# Tuning a helical minibinder against a VapC family toxin

A tryptophan stood out on the target's surface, offering its broad aromatic ring beside a run of leucines, with acidic and basic side chains nearby. The target was a VapC family toxin from a type II toxin-antitoxin system of Alphaproteobacteria, and its partner was a 64-residue helical minibinder.

Target sequence: MRYLLDTHTLVWWLLDDIRLSHKARAAIADADNEILASAVSAFEVTMKHRLGKWPEAQPICAGFIKLITNERFGLLSIQTLHALQAGRLAGEHKDPFDRLLAAQAIHEDLIIVSTGSVFDTFGVQRLW

Starting binder sequence: NILIERLIPQLEREAADDSPEGRRGVRHAIERIRRRLELYAKDNPEYRARVEALLAEYERRLAQ

Nothing here was measured, and all structures and outcomes were computed. Each step edited the best design so far, called the reference, and was compared with it. Edits always refer to the binder.

At the start, the binder's first helix laid I2 and L3 against target P59, with L3 also touching target L67. Further along, binder R6 met target L15, while binder Q10 and R13 engaged target D16. The second helix brought H28 and R32 to the target's tryptophan, W13. Its R35, R36, L39 and Y40 followed the target stretch from K66 to R72.

## The arginines facing target W13 and L15

Step 1 made R6V/R32V, and the predicted complex seemed more loosely bound. Binder R6 had rested on target L15 and hydrogen-bonded to its backbone. Binder R32 had done the same at target W13 while forming a salt bridge with target E71. Valine's short, nonpolar side chain can make neither kind of polar bond, a plausible cause of the loss. The variant could not be placed reliably, so its own contacts were unknown.

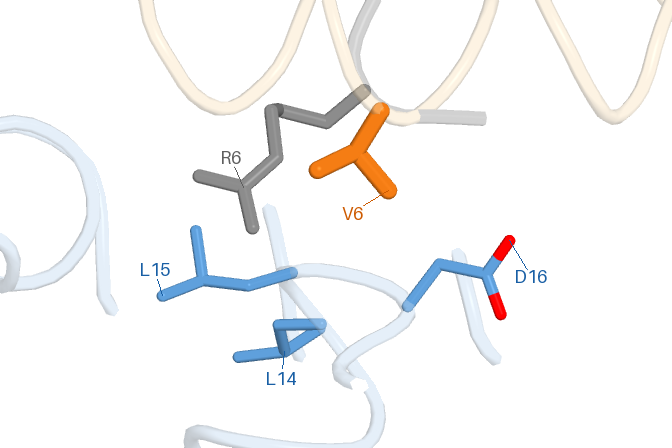
R6V near target L14, L15 and D16, with the old side chain gray, the new one orange and target residues blue. The close-ups each come from a single predicted structure, whose polar contacts are dashed; a bond that most other predictions lack is treated as absent in the text.

Once R6G/R13Q was introduced in step 2, the modelled interaction weakened. Glycine removed the side chain that had touched target L15, and it also tends to destabilize helices. Glutamine removed a positive charge that had been close to target R25 but had also paired with target D16. No dependable pose emerged, and either edit could have been responsible.

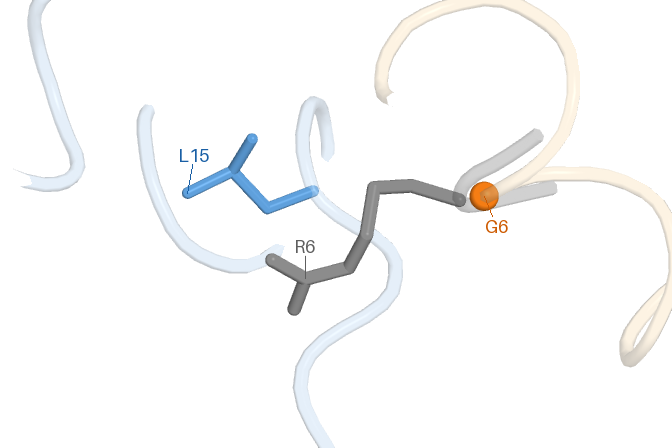
R6G beside target L15.

In step 3, R32M/R35N shifted predicted binding unfavorably. Methionine could in principle lie against target W13, but it had no charge to offer target E71. Asparagine was much shorter than binder R35, which had hydrogen-bonded to the backbone of target N70. With the binder's position uncertain, both explanations remained inferences.

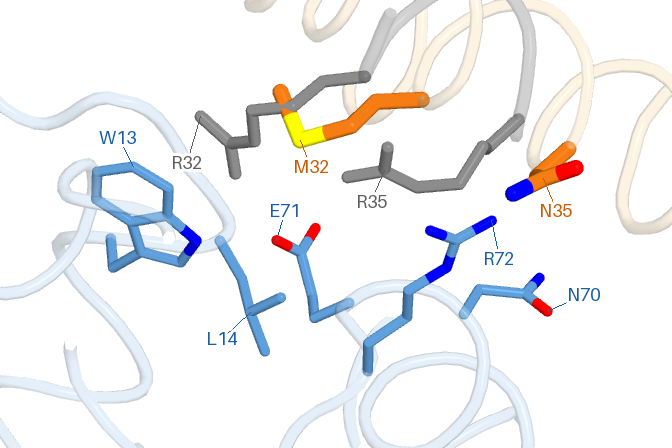
R32M and R35N among target W13, L14, N70, E71 and R72.

With R32H/Y40W in step 4, the computed complex appeared less tightly held. Histidine, short and mostly neutral, was unlikely to keep the salt bridge to target E71. Tryptophan added bulk where binder Y40 had leaned on target L67. The model gave no trustworthy arrangement from which to judge the fit of either ring.

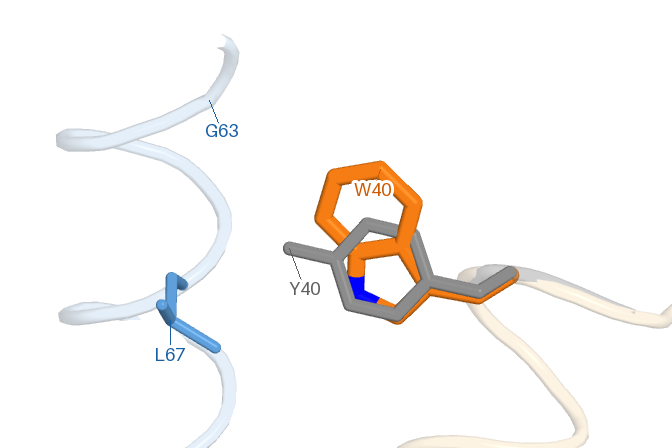
Y40W near target G63 and L67, with the variant laid onto the earlier design's pose.

Step 5 introduced R32K alone, and the predicted interaction weakened. Lysine kept the positive charge but lacked arginine's flat guanidinium group, which can lie against a ring and donate several hydrogen bonds. In this starting sequence, charge alone apparently did not replace what binder R32 did at target W13 and E71, although the pose was too doubtful to show why.

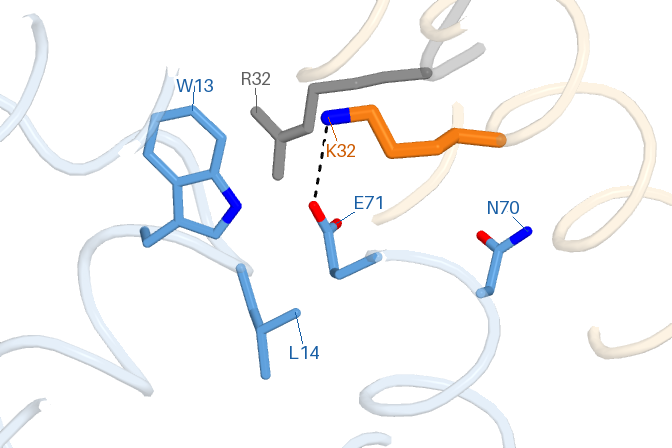
R32K near target W13, L14, N70 and E71.

R6L/R32K, placed in the reference in step 6, moved computed binding in an unfavorable direction. Leucine might have preserved a nonpolar contact with target L15, but its side chain could not hydrogen-bond to that backbone. The binder found no convincing placement. Since R32K had already hurt alone, the result showed only that leucine did not rescue it.

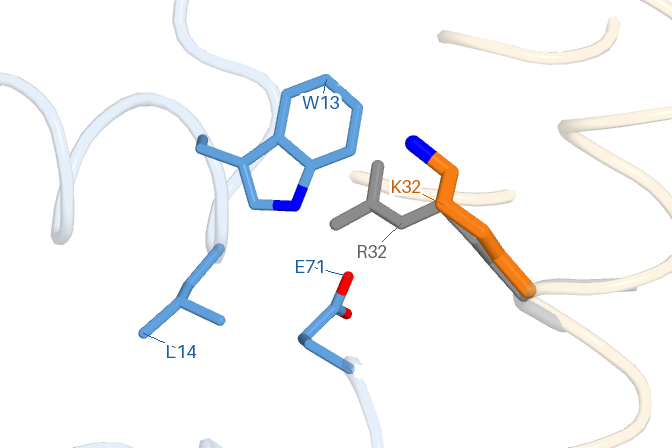
R32K near target W13, L14 and E71, with the variant superimposed on the earlier design's pose.

## The second helix along target N70 and E71

With R35Y/L39A in step 7, the modelled complex seemed looser. Binder R35 had hydrogen-bonded with target N70, and binder L39 had covered target K66 and N70. Tyrosine removed a like charge near target R72, but any relief may have been outweighed by lost hydrogen bonding or by alanine's smaller surface. The new contacts could not be established.

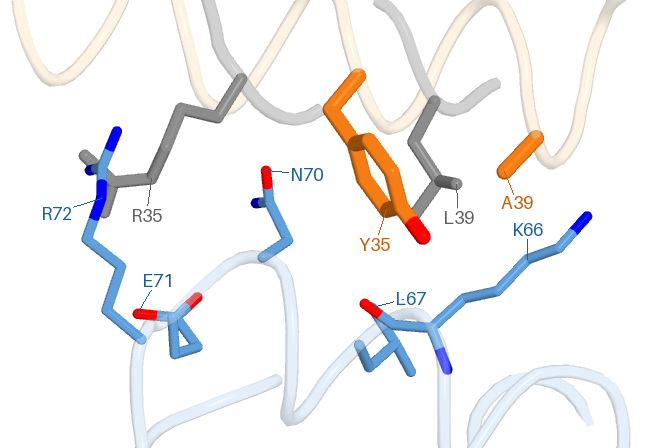
R35Y and L39A along target K66, L67, N70, E71 and R72.

Once step 8 introduced R36I, the predicted interaction grew weaker. Binder R36 had linked two parts of the site, hydrogen-bonding to the backbone of target L14 and pairing with target E71. Isoleucine's side chain could do neither. Although the variant's pose was unresolved, this single edit suggested that position 36 needed polar reach despite the leucines around it. The starting design was still the reference.

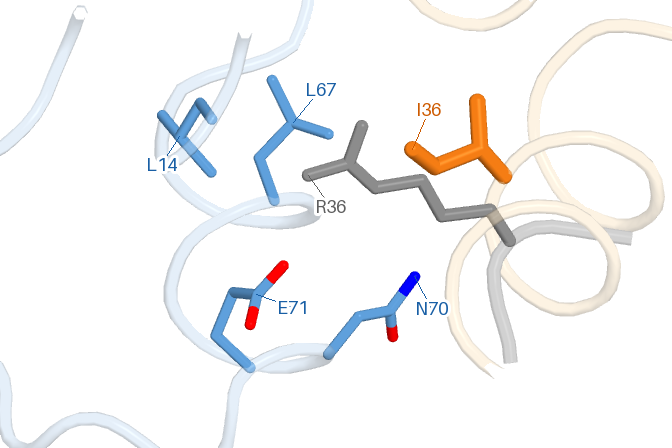
R36I near target L14, L67, N70 and E71.

## The first helix beside target L15 and D16

In step 9, Q10H/Y58H shifted predicted binding favorably, and the variant became the reference. Binder Q10 had touched target D16 and hydrogen-bonded to it through the binder's backbone. Binder H10 kept the contact and made the bond with its side chain. Position 58, on the binder's third helix, had no lasting contact with the target before or after. The visible change was therefore at position 10, but an indirect contribution from Y58H could not be excluded.

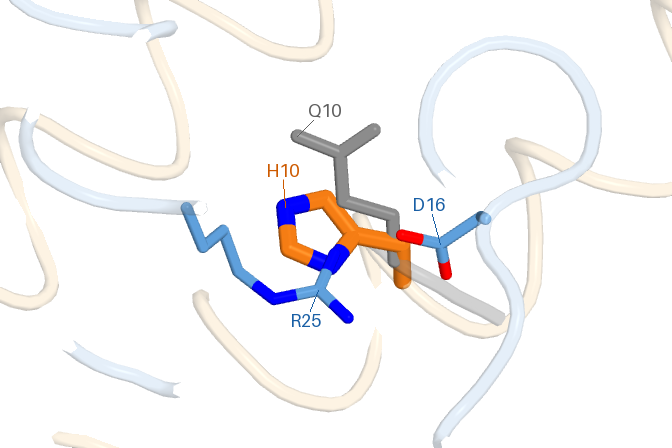
Q10H beside target D16 and R25.

With R6K in step 10, the computed complex seemed far more loosely bound. In this reference, binder R6 simply lay against target L15, without its earlier hydrogen bond. Lysine preserved the charge and much of the length, yet the model could no longer seat the binder with confidence. The old contact did little to explain so large a loss.

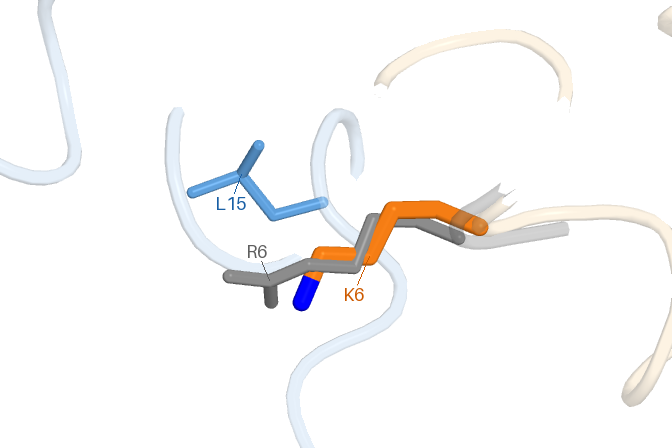
R6K beside target L15.

Once L7A/P9A was introduced in step 11, the modelled interaction strengthened, and both edits were carried forward. Binder position 7 only grazed target D16 before and after, and position 9 stayed clear of any steady contact. The changes came elsewhere. Target D16 lost its hydrogen bond from binder H10 and its salt bridge with binder R13, which now bonded to its backbone. It gained salt bridges with binder R32 and R36.

Proline disrupts helical hydrogen bonding, whereas alanine favors a helix, so a more regular first helix may have allowed this rearrangement. The smaller side chain at position 7 could also have let the helices settle differently. Neither edit was tested alone.

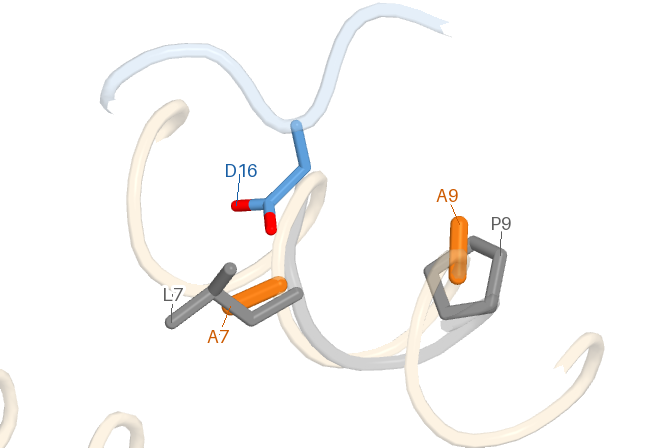
L7A and P9A shown with target D16.

R6K, placed in this new reference in step 12, left predicted binding about where it was and was not kept. Binder R6 had by now recovered its hydrogen bond to the backbone of target L15. Lysine gave up that bond but still rested on the leucine. The contrast with step 10 suggested that the alanine pair had made the interface more tolerant.

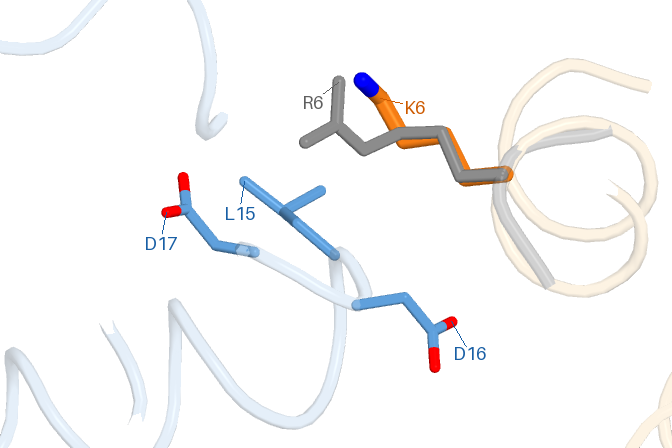
R6K near target L15, D16 and D17.

With R6L/H28I in step 13, the predicted complex seemed less tightly bound. Binder L6 touched target L15 without the hydrogen bond, and binder I28 kept target A29 but exchanged target W13 for A26. Binder H10 gained a hydrogen bond to target R25, and binder E14 and E21 reached target H22. Meanwhile, binder I2 and L3 left target P59, and L3 also left target L67. The binder appeared to have tipped toward one end of the site at the other's expense, through either edit or both.

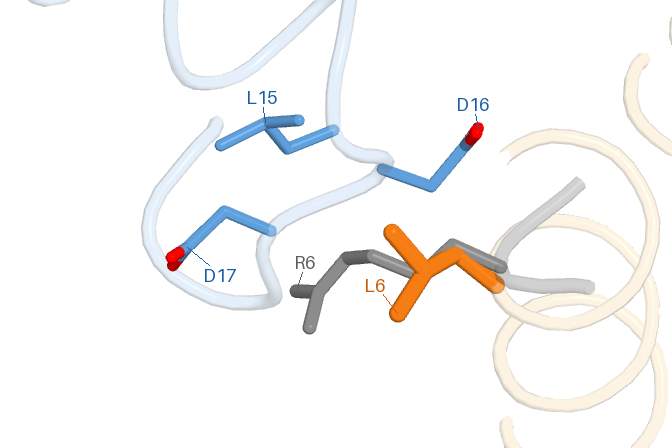
R6L near target L15, D16 and D17.

## The charges around target D16 and E71

Once step 14 introduced R35D/R36I, the computed interaction weakened sharply. Binder R36 had been pairing with both target D16 and E71 while bonding to the backbone of target L14, and binder R35 had held target N70. The edits removed both positive charges and put a negative one near target E71. That mismatch was a likely cause, though no reliable pose was available to confirm it.

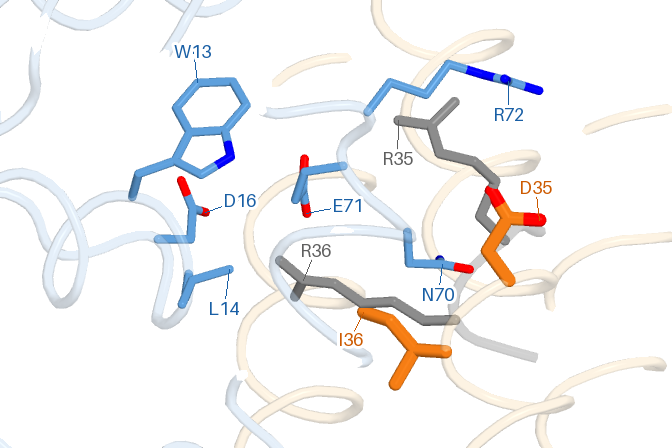
R35D and R36I among target W13, L14, D16, N70, E71 and R72.

In step 15, H10D shifted predicted binding strongly for the worse. Binder H10 had lain against both target D16 and R25. An aspartate might have paired with the arginine, but it would also have faced another carboxylate. Repulsion from target D16 and loss of the ring's packing were reasonable inferences, with the variant's position left undetermined.

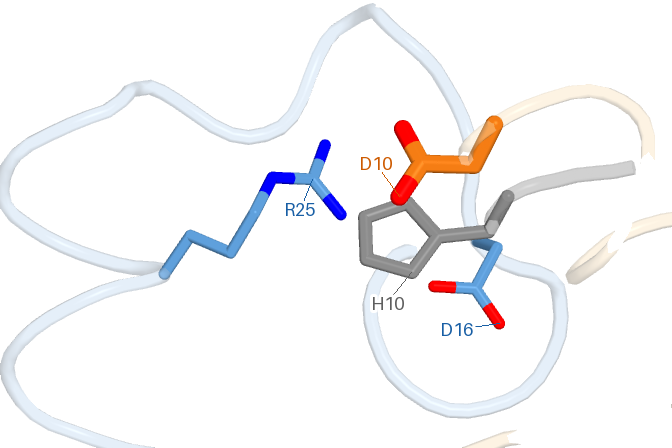
H10D beside target D16 and R25.

With R36V in step 16, the modelled complex seemed much more loosely bound. Valine could not reproduce the bonds from binder R36 to target L14, D16 and E71, and no credible pose remained. Like isoleucine in step 8, it is nonpolar and branches close to the backbone, which suits helices poorly. Both results pointed to a need for a long, positively charged side chain.

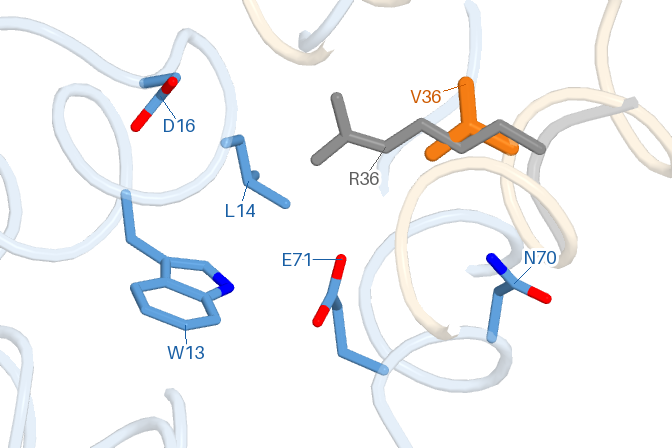
R36V near target W13, L14, D16, N70 and E71.

Once R32K was introduced in step 17, the predicted interaction strengthened, and this variant became the reference. Binder K32 kept the packing and backbone hydrogen bond at target W13 and the salt bridge with target D16, although it sat near the like charge of target R25. It released target E71, which gained a salt bridge with binder R35.

The charges may have been better shared this way. The same edit had hurt in step 5, in a design where binder position 32 did not yet reach target D16. Its value evidently depended on the edits made in between.

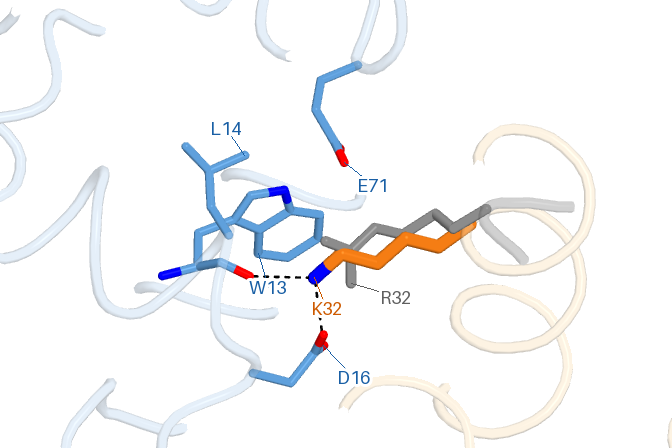
R32K among target W13, L14, D16 and E71.

H10Q/K32R, placed in the reference in step 18, shifted computed binding very unfavorably. Binder Q10 touched target D16 and R25, as histidine had. Binder R32 reclaimed target E71, binder R35 lost that salt bridge, and binder H28 regained contact with target W13. Undoing step 17 presumably explained part of the loss. Its size hinted that histidine mattered too, although the contacts at position 10 did not show how.

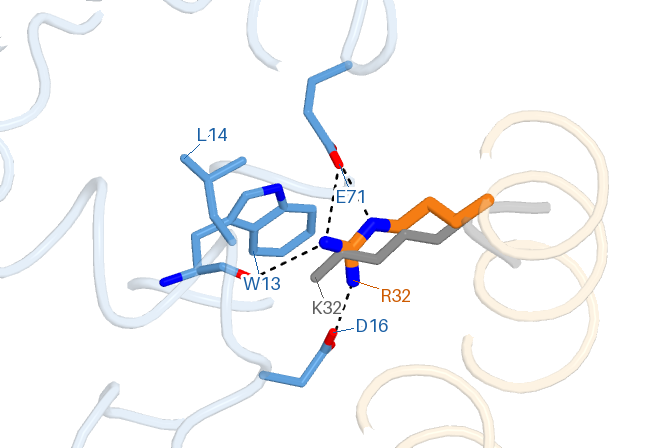
K32R among target W13, L14, D16 and E71.

## The first helix away from the contact face

With E12R in step 19, the predicted complex seemed far looser. Neither residue at binder position 12 made a steady contact with the target. Even so, binder L3 lost target P59 and L67, and the backbone of binder R35 lost its hydrogen bond to target N70. New hydrogen bonds from binder H10 to target R25 and from binder Y40 to target N70 did not compensate. Reversing a charge may have disturbed the arginine-rich binder's own electrostatics, but no direct contact explained the result.

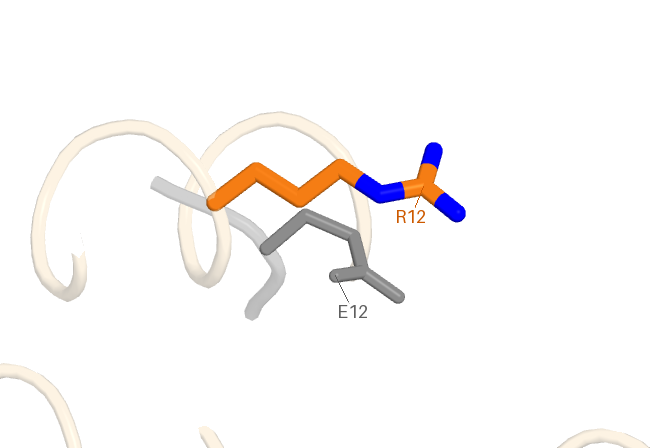
E12R on the binder, with no target residue close enough to be drawn.

## The whole interface

The best design was the one from step 17, carrying L7A/P9A/Q10H/R32K/Y58H. Its predicted binding was far better than that of the start, and its interface was modelled with confidence.

Final binder sequence: NILIERAIAHLEREAADDSPEGRRGVRHAIEKIRRRLELYAKDNPEYRARVEALLAEHERRLAQ

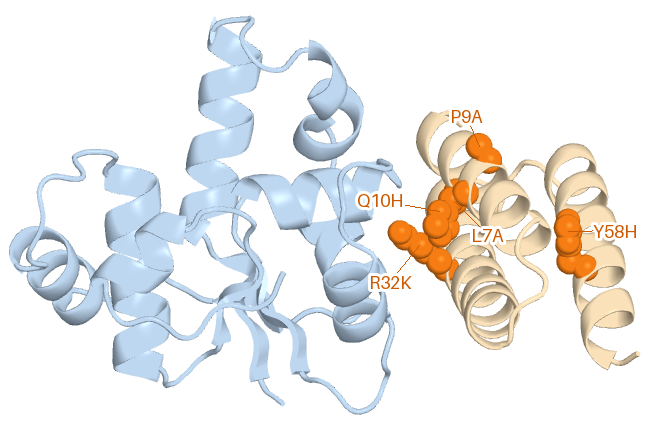
The whole final complex, with the target pale blue, the binder pale orange and the side chains changed from the start as orange spheres.

The predictions favored long, positively charged side chains that reached target D16 and E71 while hydrogen-bonding to exposed target backbone. Binder R36 was the clearest case, joining both acids and target L14. Binder position 32 covered target W13, with arginine preferred at the start and lysine once the other edits were present. In that setting, binder R35 held target N70 and E71.

On the binder's first helix, the predictions favored histidine at position 10 against target D16 and R25, together with the alanine pair at 7 and 9. Binder R13 met target I18 and the backbone of target D16. Arginine was the safest choice at binder position 6 against target L15, with lysine tolerated only after the alanines arrived. Packing completed the interface, with binder I2 and L3 on target P59, binder L3, L39 and Y40 on target L67, and binder H28 on target A29.

The predictions disfavored branched nonpolar residues at binder position 36, aspartate at 10 and arginine at 12. They also went against variants that gained peripheral hydrogen bonds while lifting binder L3 off its hydrophobic patch.